User: The target is the bacterial sulfur carrier protein CysO: MNVTVSIPTILRPHTGGQKRVSASGDTLGAVISDLEANYSGISERLVDNGKLHRFVNIYVNDEDVRFSGGLDTEIADGDSVTILPAVAGG

The starting minibinder is: GDFDIDLSEAPEEEKRFFRENFGIDLNNIRFRMENGNLIVYRDGKIYIVDASKVKERVDPDGNTVYLFEIVDDDDEDDPEEWALIVDPDSQ

Predicted starting complex, target first:
């Protein structure tokens, strides 16, 4: 499955400044592994001990992946993946 | 709901994560929500995000998640995207 991944401004040093990159995988976890193969160091900004960092939100087609299984979220061809820093307050 | 969140008061784990992984110093960031408009204080600058440009979601834990962009006058083509998670009991 081929997807477009939107890279937040704060992570763009890891993609050479690219706002959108292509990646492939059948699950979100596989997509992140594919990103790491092309952009060394990006996975450790997103994943900790087999789970998404709690300070990172990821949306697939506008749905928070925590509703669909996190890294196990199934990816369809042409899906849009959005990565955001997520800061907690209150 | 209206709020005033000064991230200089954030837990050290959160401050360390943003510093080490994103290069961001949370000690210089504050968020205020006033009548639906989000005011962002960052590194001595003030950014106003109009209510129509703030998206709201609810996460699986029931928190409100505000999605927004801050746009620097010097770099309007490269907005900085954020999620702000607010405990519903704080609203």
């Amino acid at each position: 499955m081929n997807v477009t991944v939107s890279i937040p401004t704060i992570l763009r040093p890891h993609t050479g400044g690219q706002k959108r990159v292509s990646a492939s995988g059948d699950t979100l976890g596989a997509v992140i592994s594919d990103l790491e193969a092309n952009y060394s160091g990006i996975s450790e900004r997103l994943v900790d001990n087999g789970k998404l960092h709690r300070f990172v939100n990821i949306y697939v087609n506008d749905e928070d992946v925590r509703f669909s299984g996190g890294l196990d979220t199934e990816i369809a061809d042409g899906d849009s993946v959005t990565i955001l820093p997520a800061v907690a307050g209150g | 709901g209206d709020f005033d969140i000064d991230l200089s008061e954030a837990p050290e784990e959160e401050k360390r994560f943003f510093r080490e992984n994103f290069g961001i110093d949370l000690n210089n960031i504050r968020f205020r929500m006033e009548n639906g408009n989000l005011i962002v204080y960052r590194d001595g600058k003030i950014y106003i995000v109009d209510a129509s440009k703030v998206k709201e979601r609810v996460d699986p834990d029931g928190n409100t998640v505000y999605l927004f962009e801050i746009v620097d006058d010097d770099d309007e083509d490269d907005p900085e995207e954020w999620a702000l998670i607010v405990d519903p009991d704080s609203q």

How does it sit?

Expert: The structures and binding effects here are computed estimates, untested by experiment. The binder's strand E80–I85 pairs with the target's tail, P85–G89. Its helix lays F17, F18 and F22 against a patch including target I10, F55 and P85, while its acidic residues meet target R12, R54 and R66.

User: Taking that as the template, which direction does binding move with F18→Y/D59→K?

Expert: Sharply downward, in the prediction. Y18 hydrogen-bonds to the backbone of target F55 and A86 but leaves P85, while K59 trades a salt bridge with target R66 for one with D64. A hydroxyl may suit this greasy patch poorly, though neither change is isolated.

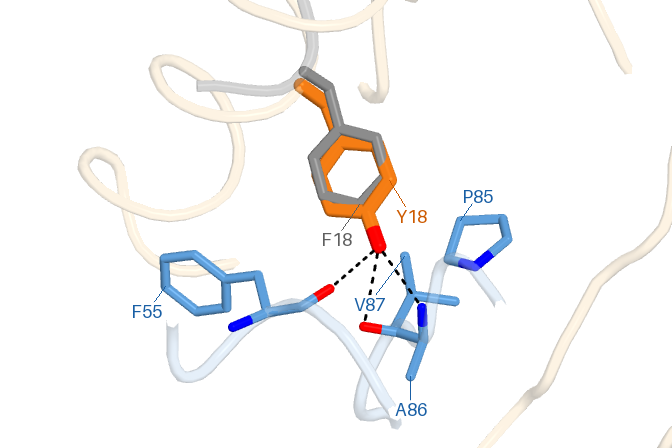
F18→Y beside target F55, P85, A86 and V87, with the old side chain gray, the new orange and the target blue. Throughout, dashed lines are the polar contacts of just the one model drawn; the text follows the consensus of the predictions, so the two can differ.

User: How does N21→V/E81→I/L84→S fare against the template?

Expert: It is predicted to fare worse. I81 cannot make glutamate's hydrogen bonds to target T9 or its salt bridge with R12, and little S84 hardly reaches target V87. V21 still rests on target R45.

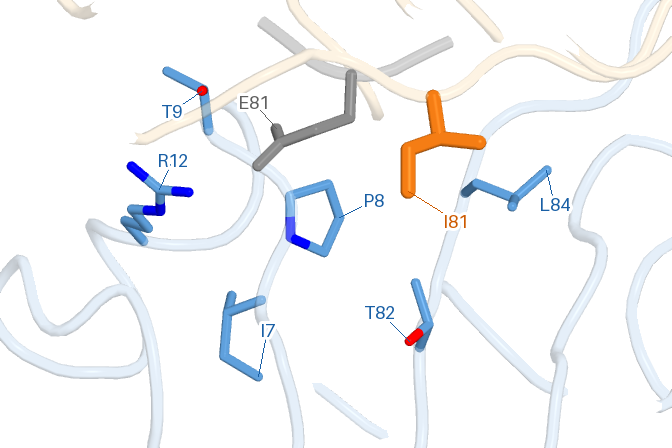
E81→I near target T9, R12 and L84.

User: How does E81→D/A83→S alter recognition?

Expert: Modelled recognition worsens. D81 keeps the charge but loses target T9 and R12, probably because it is too short. S83 adds hydrogen bonds to target N57 and the P85 backbone, but stops packing against A86.

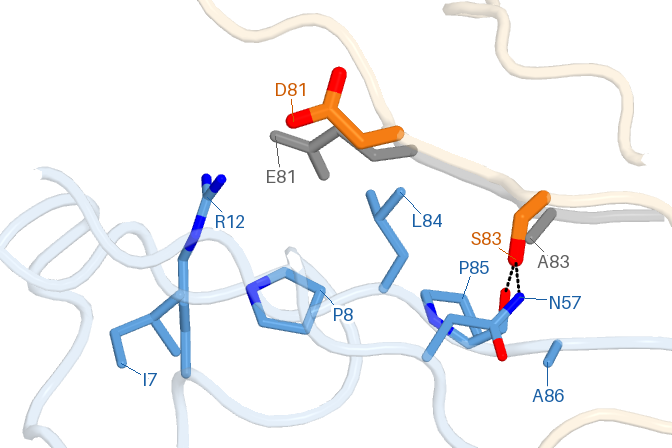
E81→D/A83→S near target R12, N57 and P85.

User: What does L7→V/W82→A/S90→V do to binding?

Expert: It erodes predicted binding. V7 still meets target V87, but A82 lacks the broad ring that covered target P85 and V87, a plausible cost. V90 loses hold of target G90.

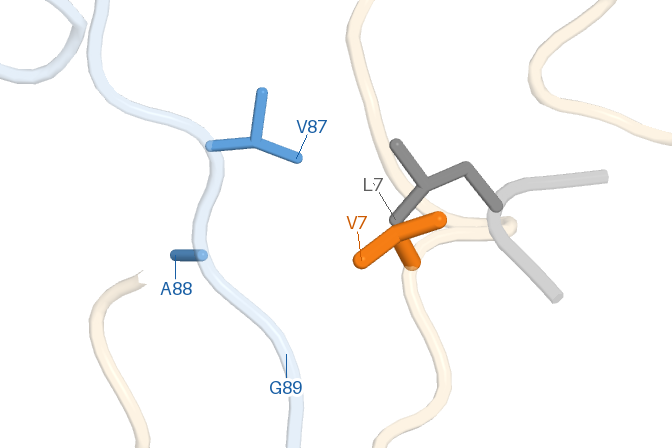
L7→V beside target V87, A88 and G89.

User: Which way does binding go with P60→L/W82→T/A83→V?

Expert: Steeply downward, as modelled. T82 makes no lasting target contact, and L60 keeps target F67 but loses R66. V83 gives up the backbone hydrogen bond to target P85, suggesting disturbed strand pairing.

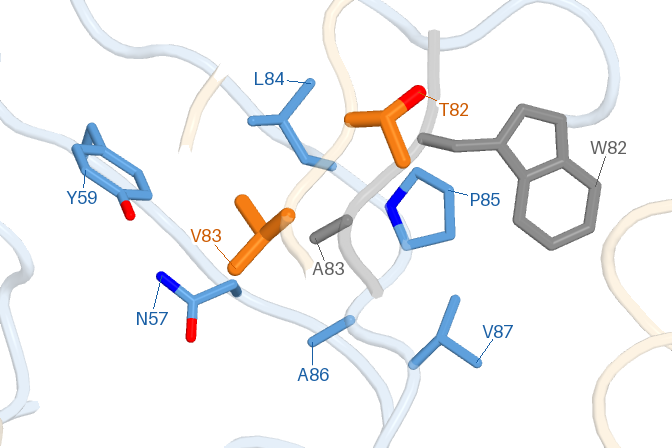
W82→T/A83→V near target N57, P85 and V87.

User: How does the N21→K/V58→I variant compare?

Expert: It is predicted to fare better, and becomes the template. K21 still lies against target R45, adding a backbone hydrogen bond there and a salt bridge with target E44. Position 58 only grazes target F67 either way, so the long, positive lysine is the likelier contributor.

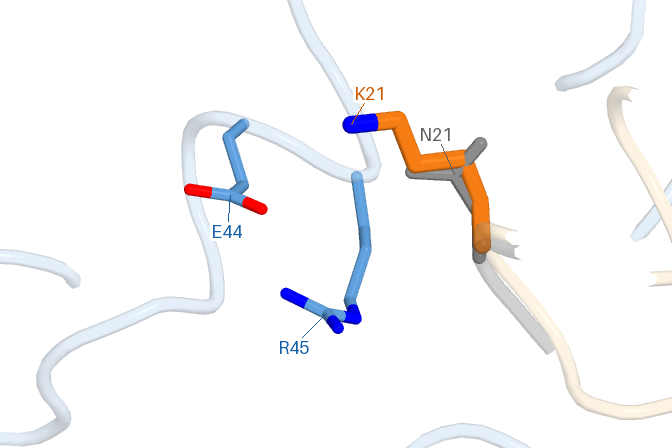
N21→K beside target E44 and R45.

User: What happens to recognition with F18→A/E80→R/L84→F?

Expert: Predicted recognition worsens greatly. In the template, F18 contacts target F55, P85 and V87, E80 meets target I10, and L84 meets target V87. The variant cannot be placed reliably, so there are no new contacts to explain the result.

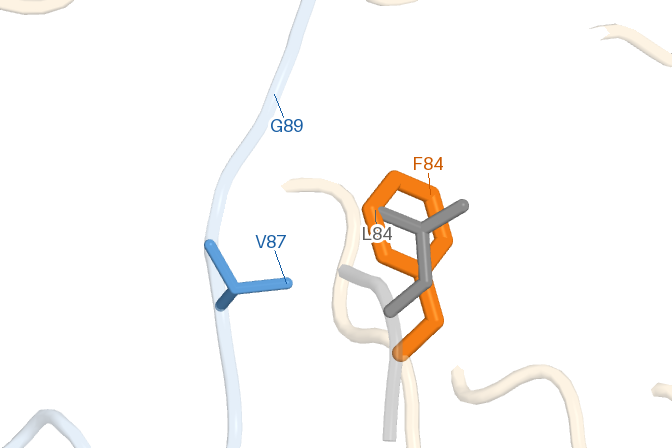
L84→F near target V87 and G89, with the variant laid onto the template's pose.

User: How does E13→P/E14→Q/F18→N change binding?

Expert: It severely erodes computed binding. Q14 preserves glutamate's contacts, but P13 loses the salt bridge with target R54. Small, polar N18 leaves target F55 and P85 and only brushes V87, probably leaving the hydrophobic patch underfilled.

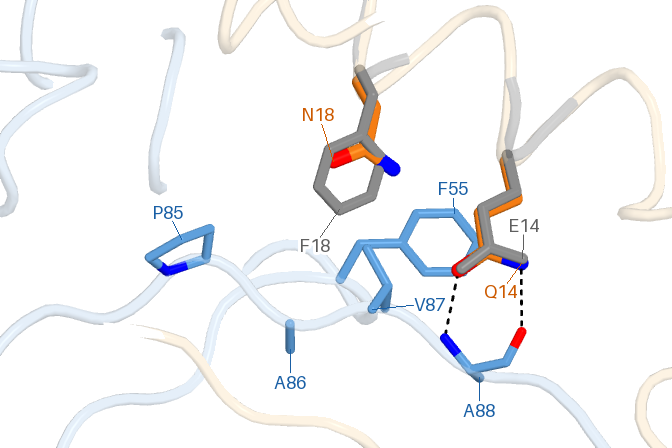
E14→Q/F18→N near target F55, P85, V87 and A88.

User: Where does E13→D/E14→M/D87→P move binding?

Expert: Upward, by prediction, and all three changes carry forward. D13 keeps the salt bridge with target R54. M14 exchanges a hydrogen bond to the target A88 backbone for packing against V87, and P87 settles onto target G89. Added nonpolar contact along the tail may explain the gain.

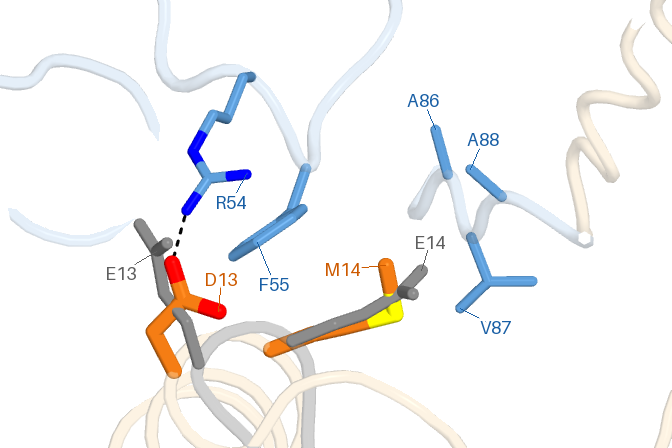
E13→D/E14→M beside target R54, F55, V87 and A88.

User: How does E20→K/P60→H fare?

Expert: Worse, according to the prediction. Position 20 only skims target R45 before and after. H60 retains target F67 but loses R66, so proline's compact ring may fit there better.

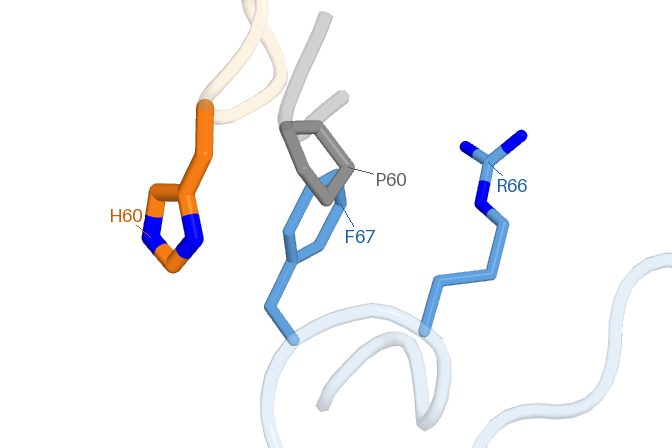
P60→H beside target R66 and F67.

User: How does F17→E/D59→E/P60→M affect recognition?

Expert: Computed recognition worsens greatly. E17 gains a salt bridge with target R54, but replaces an aromatic ring against H53 and F55 with a charge near target D48. E59 likewise approaches target D64, and both it and M60 lose target R66. Repulsion between acids plausibly contributes.

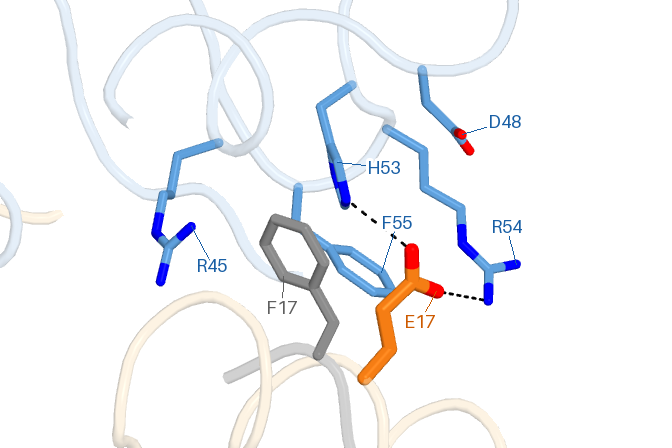
F17→E among target D48, H53, R54 and F55.

User: Explain briefly how F18→R/D59→E/V65→M changes binding.

Expert: It is expected to erode binding severely. No dependable bound arrangement emerges. Putting a charge where F18 meets target F55, P85 and V87 is a possible cause, but the D59 salt bridge with target R66 is also at stake.

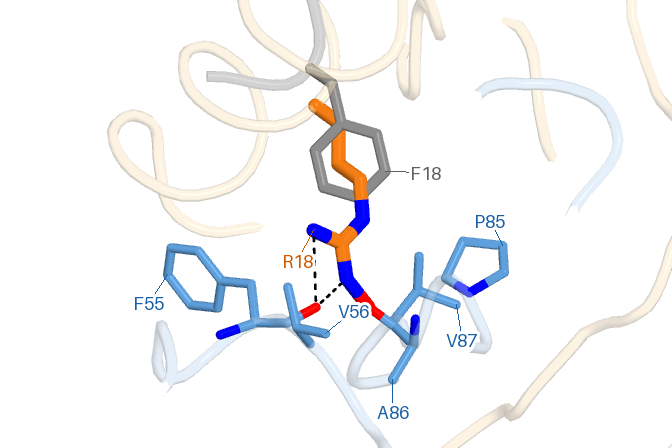
F18→R near target F55, P85 and V87.

User: Which direction does P60→L/A83→W take binding?

Expert: Far downward, in the model. W83 reaches target Y59 but loses the backbone hydrogen bond to target P85, as V83 does, so its bulk may pry the strands apart. L60 again loses target R66.

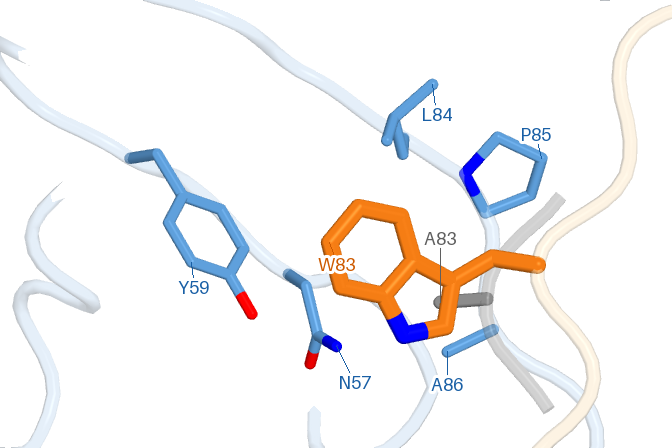
A83→W among target Y59, L84, P85 and A86.

User: How does M14→V/K21→D/P87→S compare with the template?

Expert: It is expected to fare worse. D21 forms a salt bridge with target R45 in place of lysine's with E44. Shorter V14 loses target V87 and A88, and S87 scarcely meets target G89, so thinner packing on the tail may matter too.

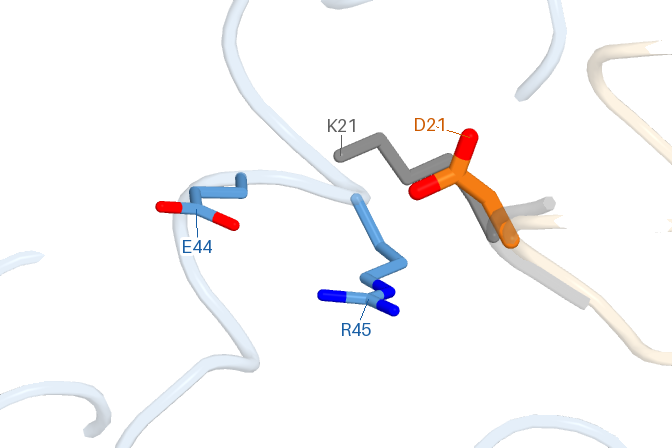
K21→D beside target E44 and R45.

User: How does recognition respond to V65→Y/A83→E/I85→Y?

Expert: It worsens in the prediction. Y65 hydrogen-bonds to target D64, E83 and Y85 engage target R66, and strand pairing survives. These gains leave the result poorly explained, although E83 sits near the like-charged target D64 and binder P60 loses target R66.

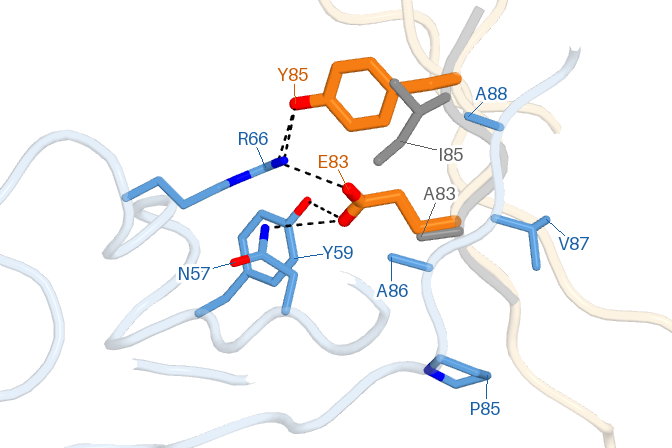
A83→E/I85→Y near target N57, Y59, R66 and A88.

User: What effect does D78→N/I85→T/S90→L have on binding?

Expert: It boosts predicted binding, and this variant becomes the template. L90 rests against target G89, where serine had no stable contact, and T85 preserves the backbone pairing. N78 gives up the salt bridge with target R12, which appears dispensable here. No change can be credited alone.

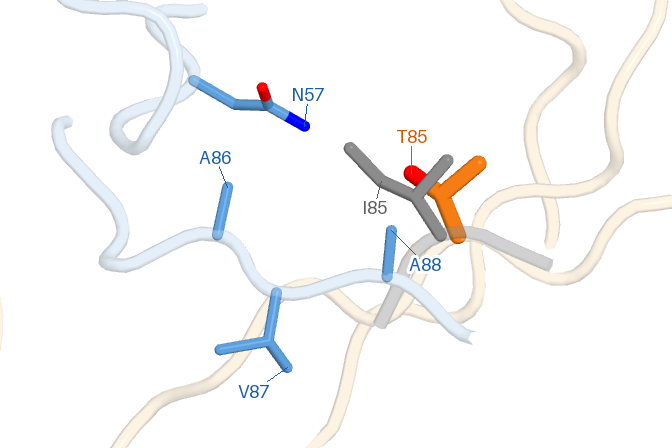
I85→T near target A86, V87 and A88.

User: Which way does F18→K/L26→N/L84→A shift binding?

Expert: Strongly downward, as computed. K18 hydrogen-bonds to the target backbone much as Y18 does, and likewise loses target P85. N26 and A84 both fall away from target V87, probably stripping its hydrophobic cover.

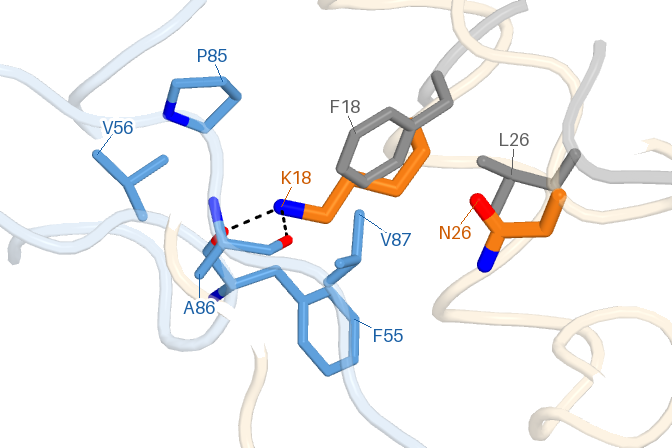
F18→K/L26→N near target F55, P85 and V87.

User: How does E81→V/L84→F fare?

Expert: Far worse, by prediction. F84 extends its contact from target V87 to A88 and G89, but V81 loses target P8, T9 and R12. As with I81 and D81, the missing polar network is a likely cause.

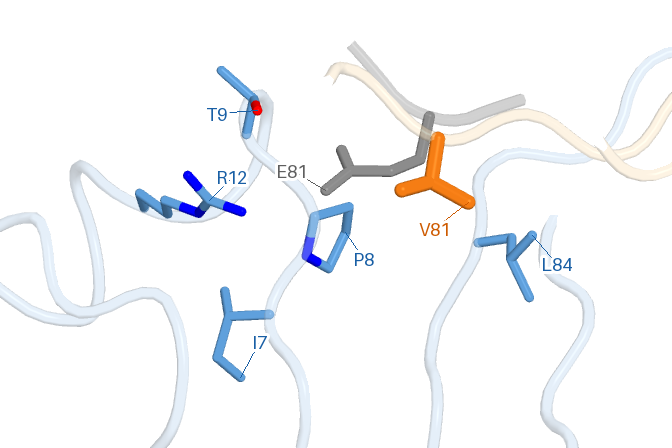
E81→V near target P8, T9, R12 and L84.

User: Which design comes out best, and what does this target want?

Expert: The best carries E13→D/E14→M/N21→K/V58→I/D78→N/I85→T/D87→P/S90→L and is predicted to bind far better than the start: GDFDIDLSEAPEDMKRFFREKFGIDLNNIRFRMENGNLIVYRDGKIYIVDASKVKERIDPDGNTVYLFEIVDDDDEDNPEEWALTVPPDLQ

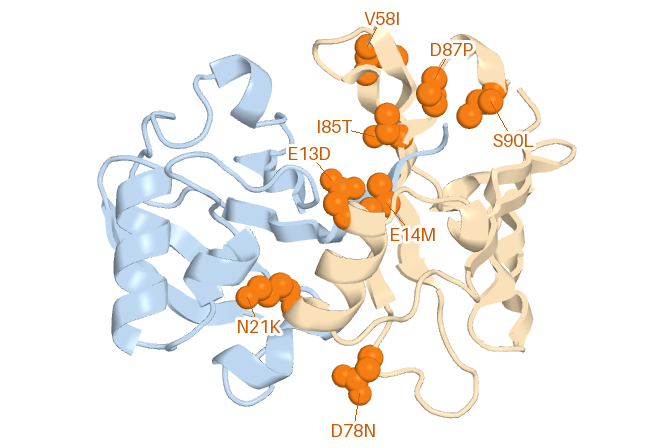
The final complex, with the target pale blue, the binder pale orange and side chains differing from the start as orange spheres.

Because the changes come in groups, preferences at single positions are inferences. The predictions favor a binder strand paired with the target's tail through positions 83 and 85, with small alanine at 83. They favor hydrophobic cover over target F55, P85 and V87, supplied by aromatic F17, F18 and W82 and aliphatic M14, L26 and L84, with P87 and L90 against target G89.

Around that core, they favor glutamate at 81 to reach target T9 and R12, lysine at 21 for target E44, an acid at 13 for target R54, and proline at 60 against target R66 and F67. They disfavor small, polar or charged replacements for F18, shrinking W82, enlarging A83, and placing acids near target D48 or D64, even when new hydrogen bonds appear.